User: The target is a bacterial ferric uptake regulator (Fur).

Target sequence: MGIIKYKTKQQELLLSCFKAMQGRHFTAEDVSAYFQKKNISIGIATIYRQIEKFVAQGVVQKYFLGEQNAACFQYMGEECHKEVSHFHLKCEKCGTLIHLECHDLEKLSSHLMADHGFTLDPFRTVFYGLCKNCSHAANSL

Starting antibody Fv, numbered sequentially along its heavy (H:) and light (L:) chains: VH: QVKLVQSGAEVKKPGASVKVSCKASGYTELLNDVAWVRQAPGQGLEWIGEIAYSYGVTNYAQKFQGRATMTADTSTSTVYMELSSLRSEDTAVYYCARNDYFFDAIDVWGQGTTVTVSS VL: DIQMTQSPSSLSASVGDRVTITCQASQDDDDFENWYQQKPGKAPKLLIYYTDFLESGVPSRFSGSGSGTDYTFTISSLQPEDIATYYCQQDFFDTETFGGGTKVEIK

Folding the sequences together gives this model.
């Protein structure tokens, strides 16, 4: 079984912040303020970029506060694995990454572990193919 | 496939401003973060900054703080970079590029926009 | 801003040679490095992400390694089509920084 090496220093810091805010909603500005108290400067665009990764994984839940407000977030913990697929599709034609929530891929992940002794790294597992639009465009030609 | 198509070449005088557009096509809902990188003739790549596309928030390299302004118009799938108070050393090819949040790498590049600053 | 020191600034090698390029970050902020290839008149192309993962379609003669502040990019057997300038890049907390580039030529 390979060692999964998915964490950057940025991701580790952000996860520690999310755990400290467990049970509360928070904004990217709250995350920035948390690190300012620790004399750690993280750019606000970087916070958003990394939070979206955690949202795609189900570790953080995103809530919209209305049309004019920034998104609000909540740490969901490691229990995200029960209901959310961590896999992505990459279209070979347009390059778009599509977030995939699919219980059948959870079954595949469990099968790989149980029958082949292999633990998937969902942060680095990407399925390559054609998205719906690129597949439809090819058929129209 | 996400494609980034930039506006055409610009010739400017010192002291003017330039605004380069970068229009995305394809599945733009995963654009996430757009970086701007420039390259002066015969020189290396220089990161100017980035914009979190859906949120409109920006990071700028210290060198460009105060002169560069990046904005996004999600209704037209277009990102803009404006550089003010131009000098001759701002002559460069300016690239927009997607910074992919899953791989933390710049994987899709625009064709580049040549900006020439001369008297 | 954080500096990336890339060495050498240029090199010449023969077809089939092993080529090694290094980058050193001024701070130990992150555990990975990206590598880009740029041919004359073209936009850069991502070759390697997260230090040692090859982008799709990149030949296996390209590889990367390193940790902390010290990273290495290797072409195991230089080919004529590998004439290009190569850049390292690190994603720091509030900025991203490219190395100065390494121009690779064939003798």
């Amino acid at each position: 079984m390979g060692i999964i090496k998915y964490k950057t220093k940025q991701q580790e810091l952000l996860l520690s912040c999310f755990k400290a805010m467990q049970g509360r909603h928070f904004t990217a500005e709250d995350v920035s303020a948390y690190f300012q108290k620790k004399n750690i400067s993280i750019g606000i665009a970087t916070i958003y970029r990394q939070i979206e990764k955690f949202v795609a994984q189900g570790v953080v839940q995103k809530y919209f506060l209305g049309e004019q407000n920034a998104a609000c977030f909540q740490y969901m913990g490691e229990e995200c694995h029960k209901e959310v697929s961590h896999f992505h599709l990459k279209c070979e034609k347009c390059g778009t990454l599509i977030h995939l929530e699919c219980h059948d891929l959870e079954k595949l992940s469990s099968h790989l572990m149980a029958d082949h002794g292999f633990t998937l790294d969902p942060f680095r597992t990407v399925f390559y193919g054609l998205c719906k639009n690129c597949s439809h465009a090819a058929n129209s030609l | 496939q996400v494609k980034l198509v930039q506006s055409g070449a610009e010739v400017k005088k010192p002291g003017a401003s330039v605004k380069v557009s970068c229009k995305a096509s394809g599945y733009t809902e995963l654009l996430n973060d757009v970086a701007w990188v420039r390259q002066a003739p015969g020189q290396g790549l220089e990161w100017i900054g980035e914009i979190a596309y859906s949120y409109g928030v920006t990071n700028y390299a210290q060198k460009f703080q105060g002169r560069a302004t990046m904005t996004a118009d999600t209704s037209t799938s277009t990102v803009y970079m404006e550089l003010s108070s131009l000098r001759s050393e701002d002559t460069a090819v300016y690239y927009c590029a997607r910074n992919d949040y899953f791989f933390d790498a710049i994987d899709v590049w625009g064709q580049g926009t040549t900006v020439t600053v001369s008297s | 801003d954080i500096q990336m020191t890339q060495s050498p600034s240029s090199l010449s090698a023969s077809v089939g040679d092993r080529v090694t390029i290094t980058c050193q970050a001024s701070q130990d902020d992150d555990d990975f490095e990206n590598w880009y290839q740029q041919k004359p008149g073209k936009a850069p192309k991502l070759l390697i992400y997260y230090t040692d993962f090859l982008e799709s379609g990149v030949p296996s003669r390209f590889s990367g390694s390193g940790s902390g502040t010290d990273y290495t990019f290797t072409i195991s057997s230089l080919q004529p089509e590998d004439i290009a300038t190569y850049y390292c890049q690190q994603d720091f907390f509030d900025t991203e920084t490219f190395g100065g580039g390494t121009k690779v030529e064939i003798k």

Model: Every structure and every gain or loss in binding here is computed, not measured.

User: Where does L:Phe93Glu land relative to the starting sequence?

Model: Below it in predicted binding. In CDR-L3, L:Phe93 rests against target Lys9, Gln10, Leu13 and Ile42, and its backbone hydrogen-bonds to Thr46. The variant cannot be placed reliably, but a charge probably suits this partly hydrophobic patch poorly. The start remains the parent sequence.

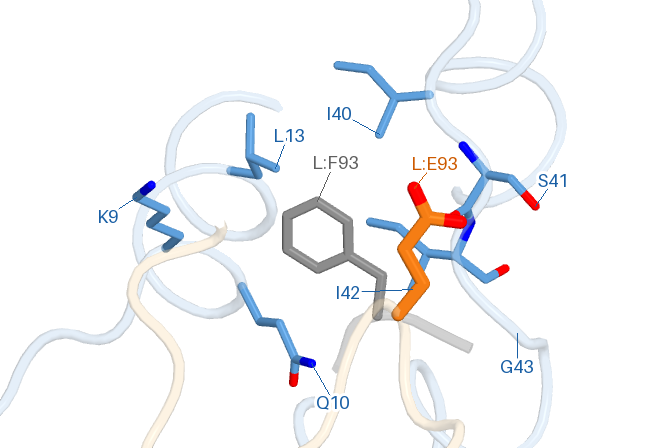
L:Phe93Glu laid onto the earlier pose near target Gln10, Leu13 and Ile42, with the old side chain gray, the new orange and the target blue. Throughout, dashed lines are the polar contacts of just the one model drawn; the text goes by what most predictions agree on, which may be fewer bonds.

User: How does H:Val57Ala stack up against the parent sequence?

Model: Ahead in predicted binding, so it carries forward. This CDR-H2 alanine keeps valine's contacts with target Ile44 and Tyr48 but gives up Ala45, while H:Ala52 now reaches Tyr48. A smaller side chain may let the loop settle closer.

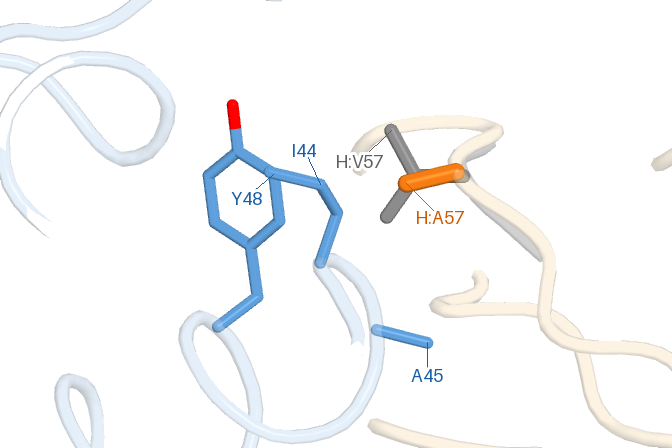
H:Val57Ala beside target Ile44, Ala45 and Tyr48.

User: Does L:Asp91Tyr bring about stronger binding?

Model: Yes, stronger binding is predicted, and it joins the parent sequence. This CDR-L3 position trades a salt bridge with target Arg49 for packing against it, as H:Tyr101 loses its own packing there. With other acids nearby, an aromatic face may serve the arginine better than another charge.

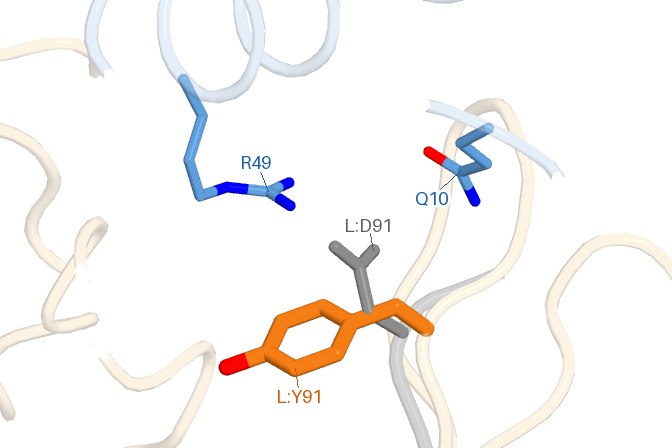
L:Asp91Tyr with target Gln10 and Arg49.

User: Where does L:Asp31Asn land?

Model: Below the parent sequence, by prediction, so aspartate stays. In CDR-L1, it lies against target Thr8 and Lys9, whereas asparagine only grazes Thr8. The side chains are similar in size, which suggests that negative charge near the lysine matters.

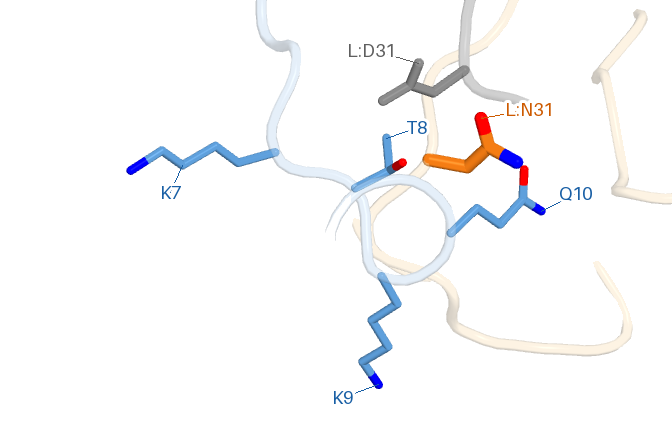
L:Asp31Asn near target Thr8 and Lys9.

User: How does H:Thr58Arg compare with the parent sequence?

Model: It falls behind in predicted binding and is dropped. Either CDR-H2 residue merely brushes target Ala45, and H:Asn59 even gains hydrogen bonds to the target backbone, so the contacts do not explain the loss.

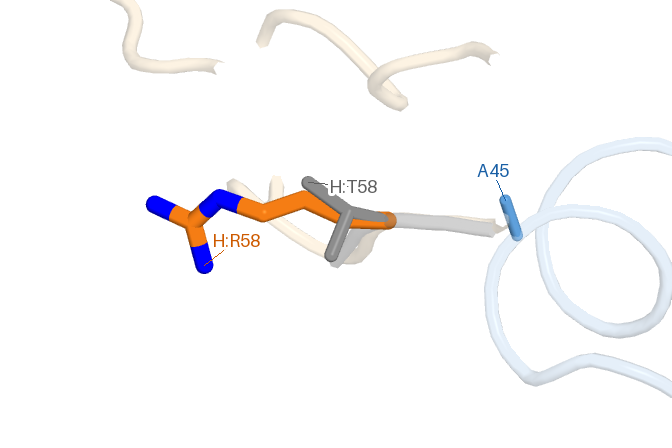
H:Thr58Arg near target Ala45, with the old binder laid onto the new pose.

User: Do H:Tyr27Asn and L:Phe93Ile together strengthen binding?

Model: No, predicted binding weakens greatly, and neither is kept. H:27 makes no lasting contact either way. L:Phe93 touches target Gln10, Leu13, Ile40 and Ile42, with backbone hydrogen bonds to Gly43 and Thr46; isoleucine retains only Ile42. That is the likelier cause, though the pair does not isolate it.

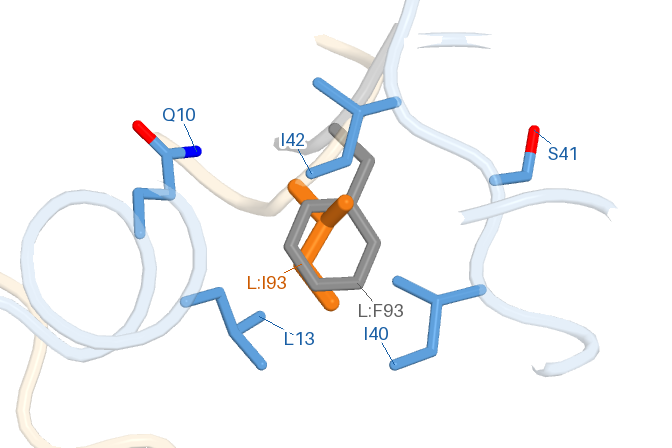
L:Phe93Ile among target Gln10, Leu13, Ile40 and Ile42.

User: Where does the design with H:Glu50Asp and L:Tyr50Phe land?

Model: Far below the parent sequence in predicted binding, so both are discarded. The shorter heavy-chain acid still pairs with target Arg49 but loses Ala45. In CDR-L2, tyrosine skims target Thr8, Gln11 and Lys53, while phenylalanine leans on Ile3 and Lys5. L:Asp28 and L:Asp30 also lose hydrogen bonds to target Lys9. Either substitution could be responsible.

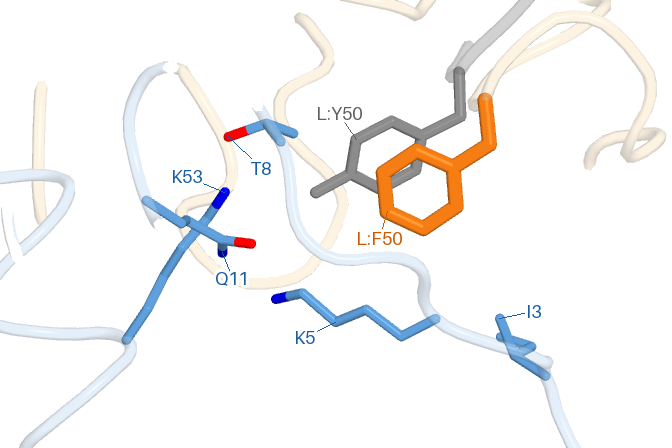
L:Tyr50Phe with target Ile3, Lys5, Thr8, Gln11 and Lys53.

User: How do H:Asn59Lys, H:Asp104Ser and L:Phe53Met stack up together?

Model: Far behind in predicted binding; the parent sequence stands. H:Asn59 had contacted target Ala45 and Thr46, H:Asp104 had formed a salt bridge with target Lys53, and L:Phe53 had no stable partner. No reliable structure emerges for the variant, so lost polar contacts are only a plausible explanation.

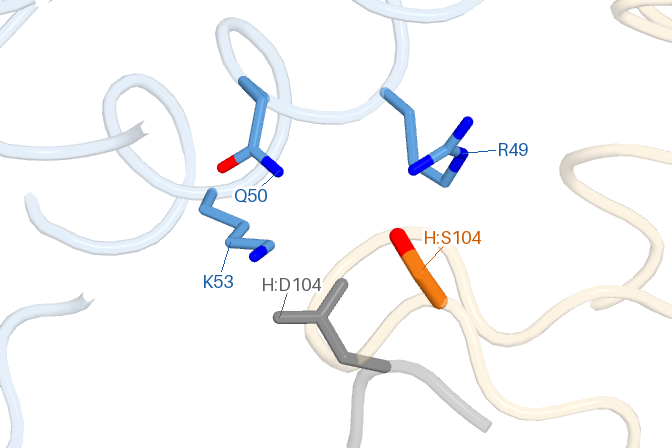
H:Asp104Ser laid onto the earlier pose near target Arg49, Gln50 and Lys53.

User: Do L:Phe53Lys and L:Phe93Leu bring about stronger binding?

Model: Yes, modelled binding improves, and both carry forward. L:53 still lacks a consistent contact. L:Leu93 lets go of target Leu13 and Ile40 here but keeps Gln10, Ile42 and the backbone hydrogen bonds to Gly43 and Thr46. Leucine branches farther from the backbone than isoleucine, which may preserve the loop's shape, though neither substitution earns sole credit.

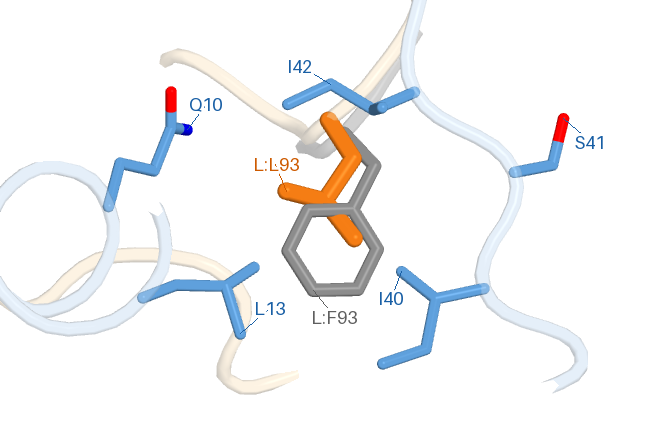
L:Phe93Leu among target Gln10, Leu13, Ile40 and Ile42.

User: Where does combining H:Thr58Ala, H:Asn99Val and L:Asp29Ile land?

Model: Below the parent sequence, by prediction, so none stays. H:58 swaps a glancing contact with target Ala45 for one with Ile44, H:Val99 gains packing against target Arg49, and L:29 loses its faint touch on target Lys9 and Gln10. The binder shifts, and H:Asn59 loses its packing on target Ala45 and its hydrogen bond to Thr46, perhaps outweighing the gains.

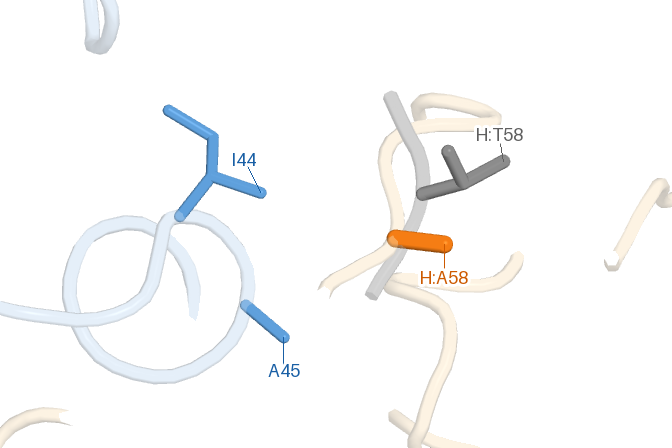
H:Thr58Ala near target Ile44 and Ala45.

User: How does the design with H:Phe103Pro, L:Asp29Glu and L:Ser56Gly compare?

Model: It is predicted to come out ahead and becomes the parent sequence. Before and after, H:103 and L:56 have no settled contacts, and L:29 only grazes target Lys9 and Gln10. Elsewhere, H:Asp33 gains a salt bridge to target Arg49, while H:Tyr101 and H:Phe102 engage target Lys53. Proline might steady CDR-H3, but its contribution is not isolated.

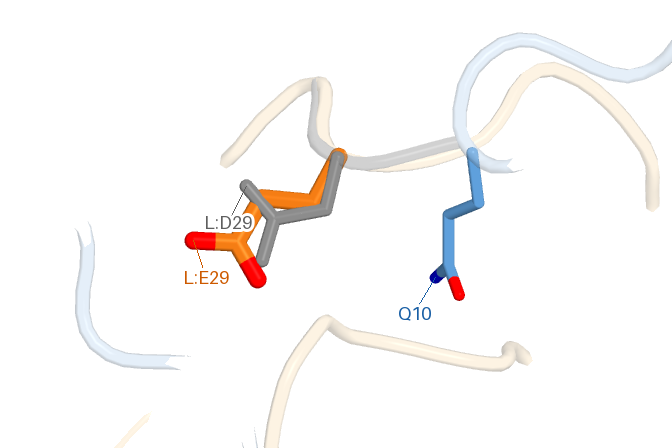
L:Asp29Glu near target Gln10.

User: Do H:Ala57Phe, H:Tyr101Trp and L:Asp94Thr strengthen binding?

Model: No, computed binding drops sharply, and all are dropped. H:Phe57 adds contact with target Ala45 and H:Trp101 with Tyr48, while L:94 loses weak contacts around target Ile42. However, hydrogen bonds from H:Tyr55 to target Lys62 and from H:Asn59 to target Ile44 disappear. The added bulk may displace these neighbours.

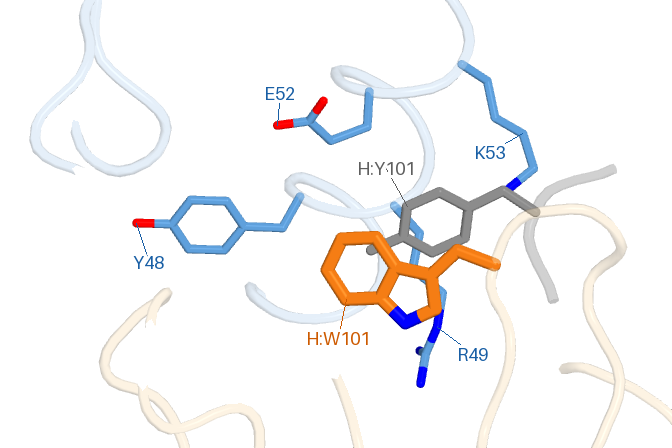
H:Tyr101Trp with target Tyr48, Arg49, Glu52 and Lys53.

User: Where does H:Asn99Val alone land?

Model: Far below the parent sequence in predicted binding, so asparagine stays. In this parent, the CDR-H3 asparagine hydrogen-bonds to target Arg49. Valine's side chain cannot, and hardly reaches it. H:Phe102 also loses target Ala56. A polar group seems preferable here, although the earlier design containing this valine replaced an asparagine with no such bond.

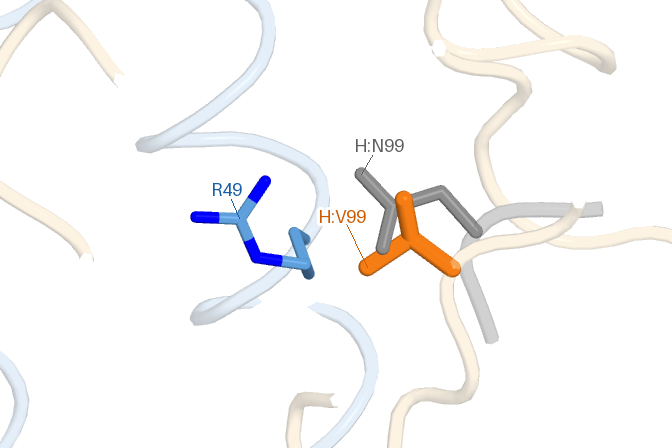
H:Asn99Val beside target Arg49.

User: How do H:Asp33Gln, H:Thr58Trp and L:Phe32His stack up together?

Model: Far behind, by prediction, and none is retained. In CDR-H1, glutamine touches target Arg49 but cannot form aspartate's salt bridge. L:His32 loses phenylalanine's packing against target Thr8, and H:Trp58, like threonine, only skims the surface. The binder also shifts, so the loss cannot be pinned on one substitution.

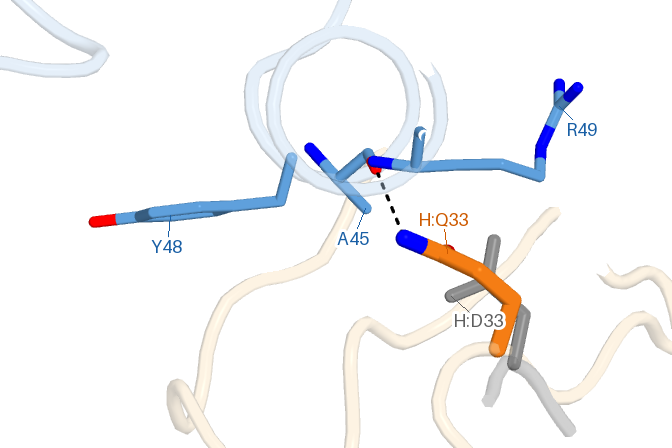
H:Asp33Gln with target Ala45, Tyr48 and Arg49.

User: Do H:Thr58Phe and H:Tyr101Trp bring about stronger binding?

Model: No, much weaker binding is expected, and the parent sequence is unchanged. H:58 still just brushes target Ala45. Tryptophan keeps tyrosine's packing against target Arg49 and Glu52 but loses the backbone hydrogen bond to Lys53. The other tryptophan design keeps that bond and also fares badly, so this is at most a partial explanation.

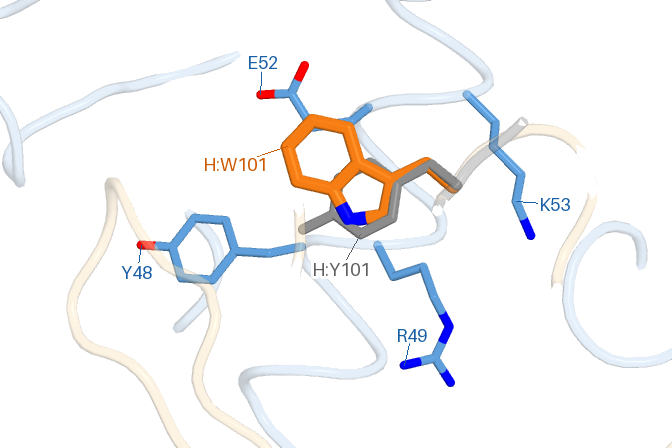
H:Tyr101Trp beside target Tyr48, Arg49, Glu52 and Lys53.

User: Which design is best overall, and what does this target want?

Model: The best carries H:Val57Ala, H:Phe103Pro, L:Asp29Glu, L:Phe53Lys, L:Ser56Gly, L:Asp91Tyr and L:Phe93Leu, and is predicted to bind far better than the start.

Final sequence: VH: QVKLVQSGAEVKKPGASVKVSCKASGYTELLNDVAWVRQAPGQGLEWIGEIAYSYGATNYAQKFQGRATMTADTSTSTVYMELSSLRSEDTAVYYCARNDYFPDAIDVWGQGTTVTVSS VL: DIQMTQSPSSLSASVGDRVTITCQASQDEDDFENWYQQKPGKAPKLLIYYTDKLEGGVPSRFSGSGSGTDYTFTISSLQPEDIATYYCQQYFLDTETFGGGTKVEIK

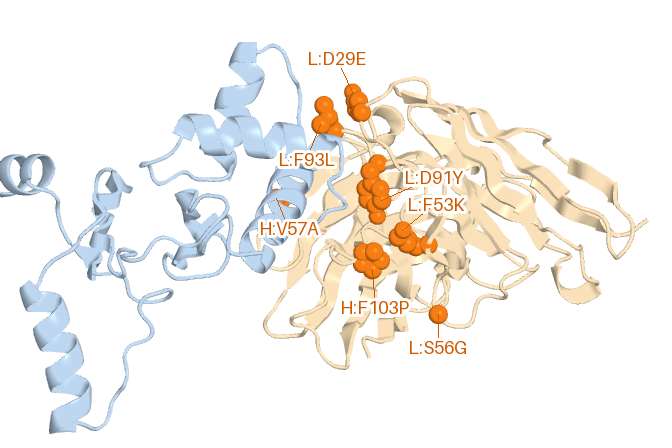
The final complex, with the target pale blue, the binder pale orange and side chains that differ from the start as orange spheres.

The predictions favor surrounding target Arg49 with acids at H:33, H:50, H:104 and L:96, a hydrogen-bonding asparagine at H:99, and tyrosines at L:91 and H:101. H:Asp104 also pairs with target Lys53. Around target Thr8, Lys9 and Gln10, they favor aspartates at L:28, L:30 and L:31, alongside L:Phe32.

They also favor leucine or phenylalanine at L:93, against target Leu13 and Ile42, with the backbone bonded to target Gly43 and Thr46. In CDR-H2, a small residue at H:57 fits target Ile44 and Tyr48, while H:Tyr55 and H:Asn59 supply hydrogen bonds.

The predictions argue against glutamate at L:93, asparagine at L:31, valine at H:99 and arginine at H:58. Less certainly, since the evidence comes from combined substitutions, they discourage isoleucine at L:93, extra bulk at H:57, H:58 or H:101, and shortening or neutralizing the heavy-chain acids facing target Arg49 and Lys53.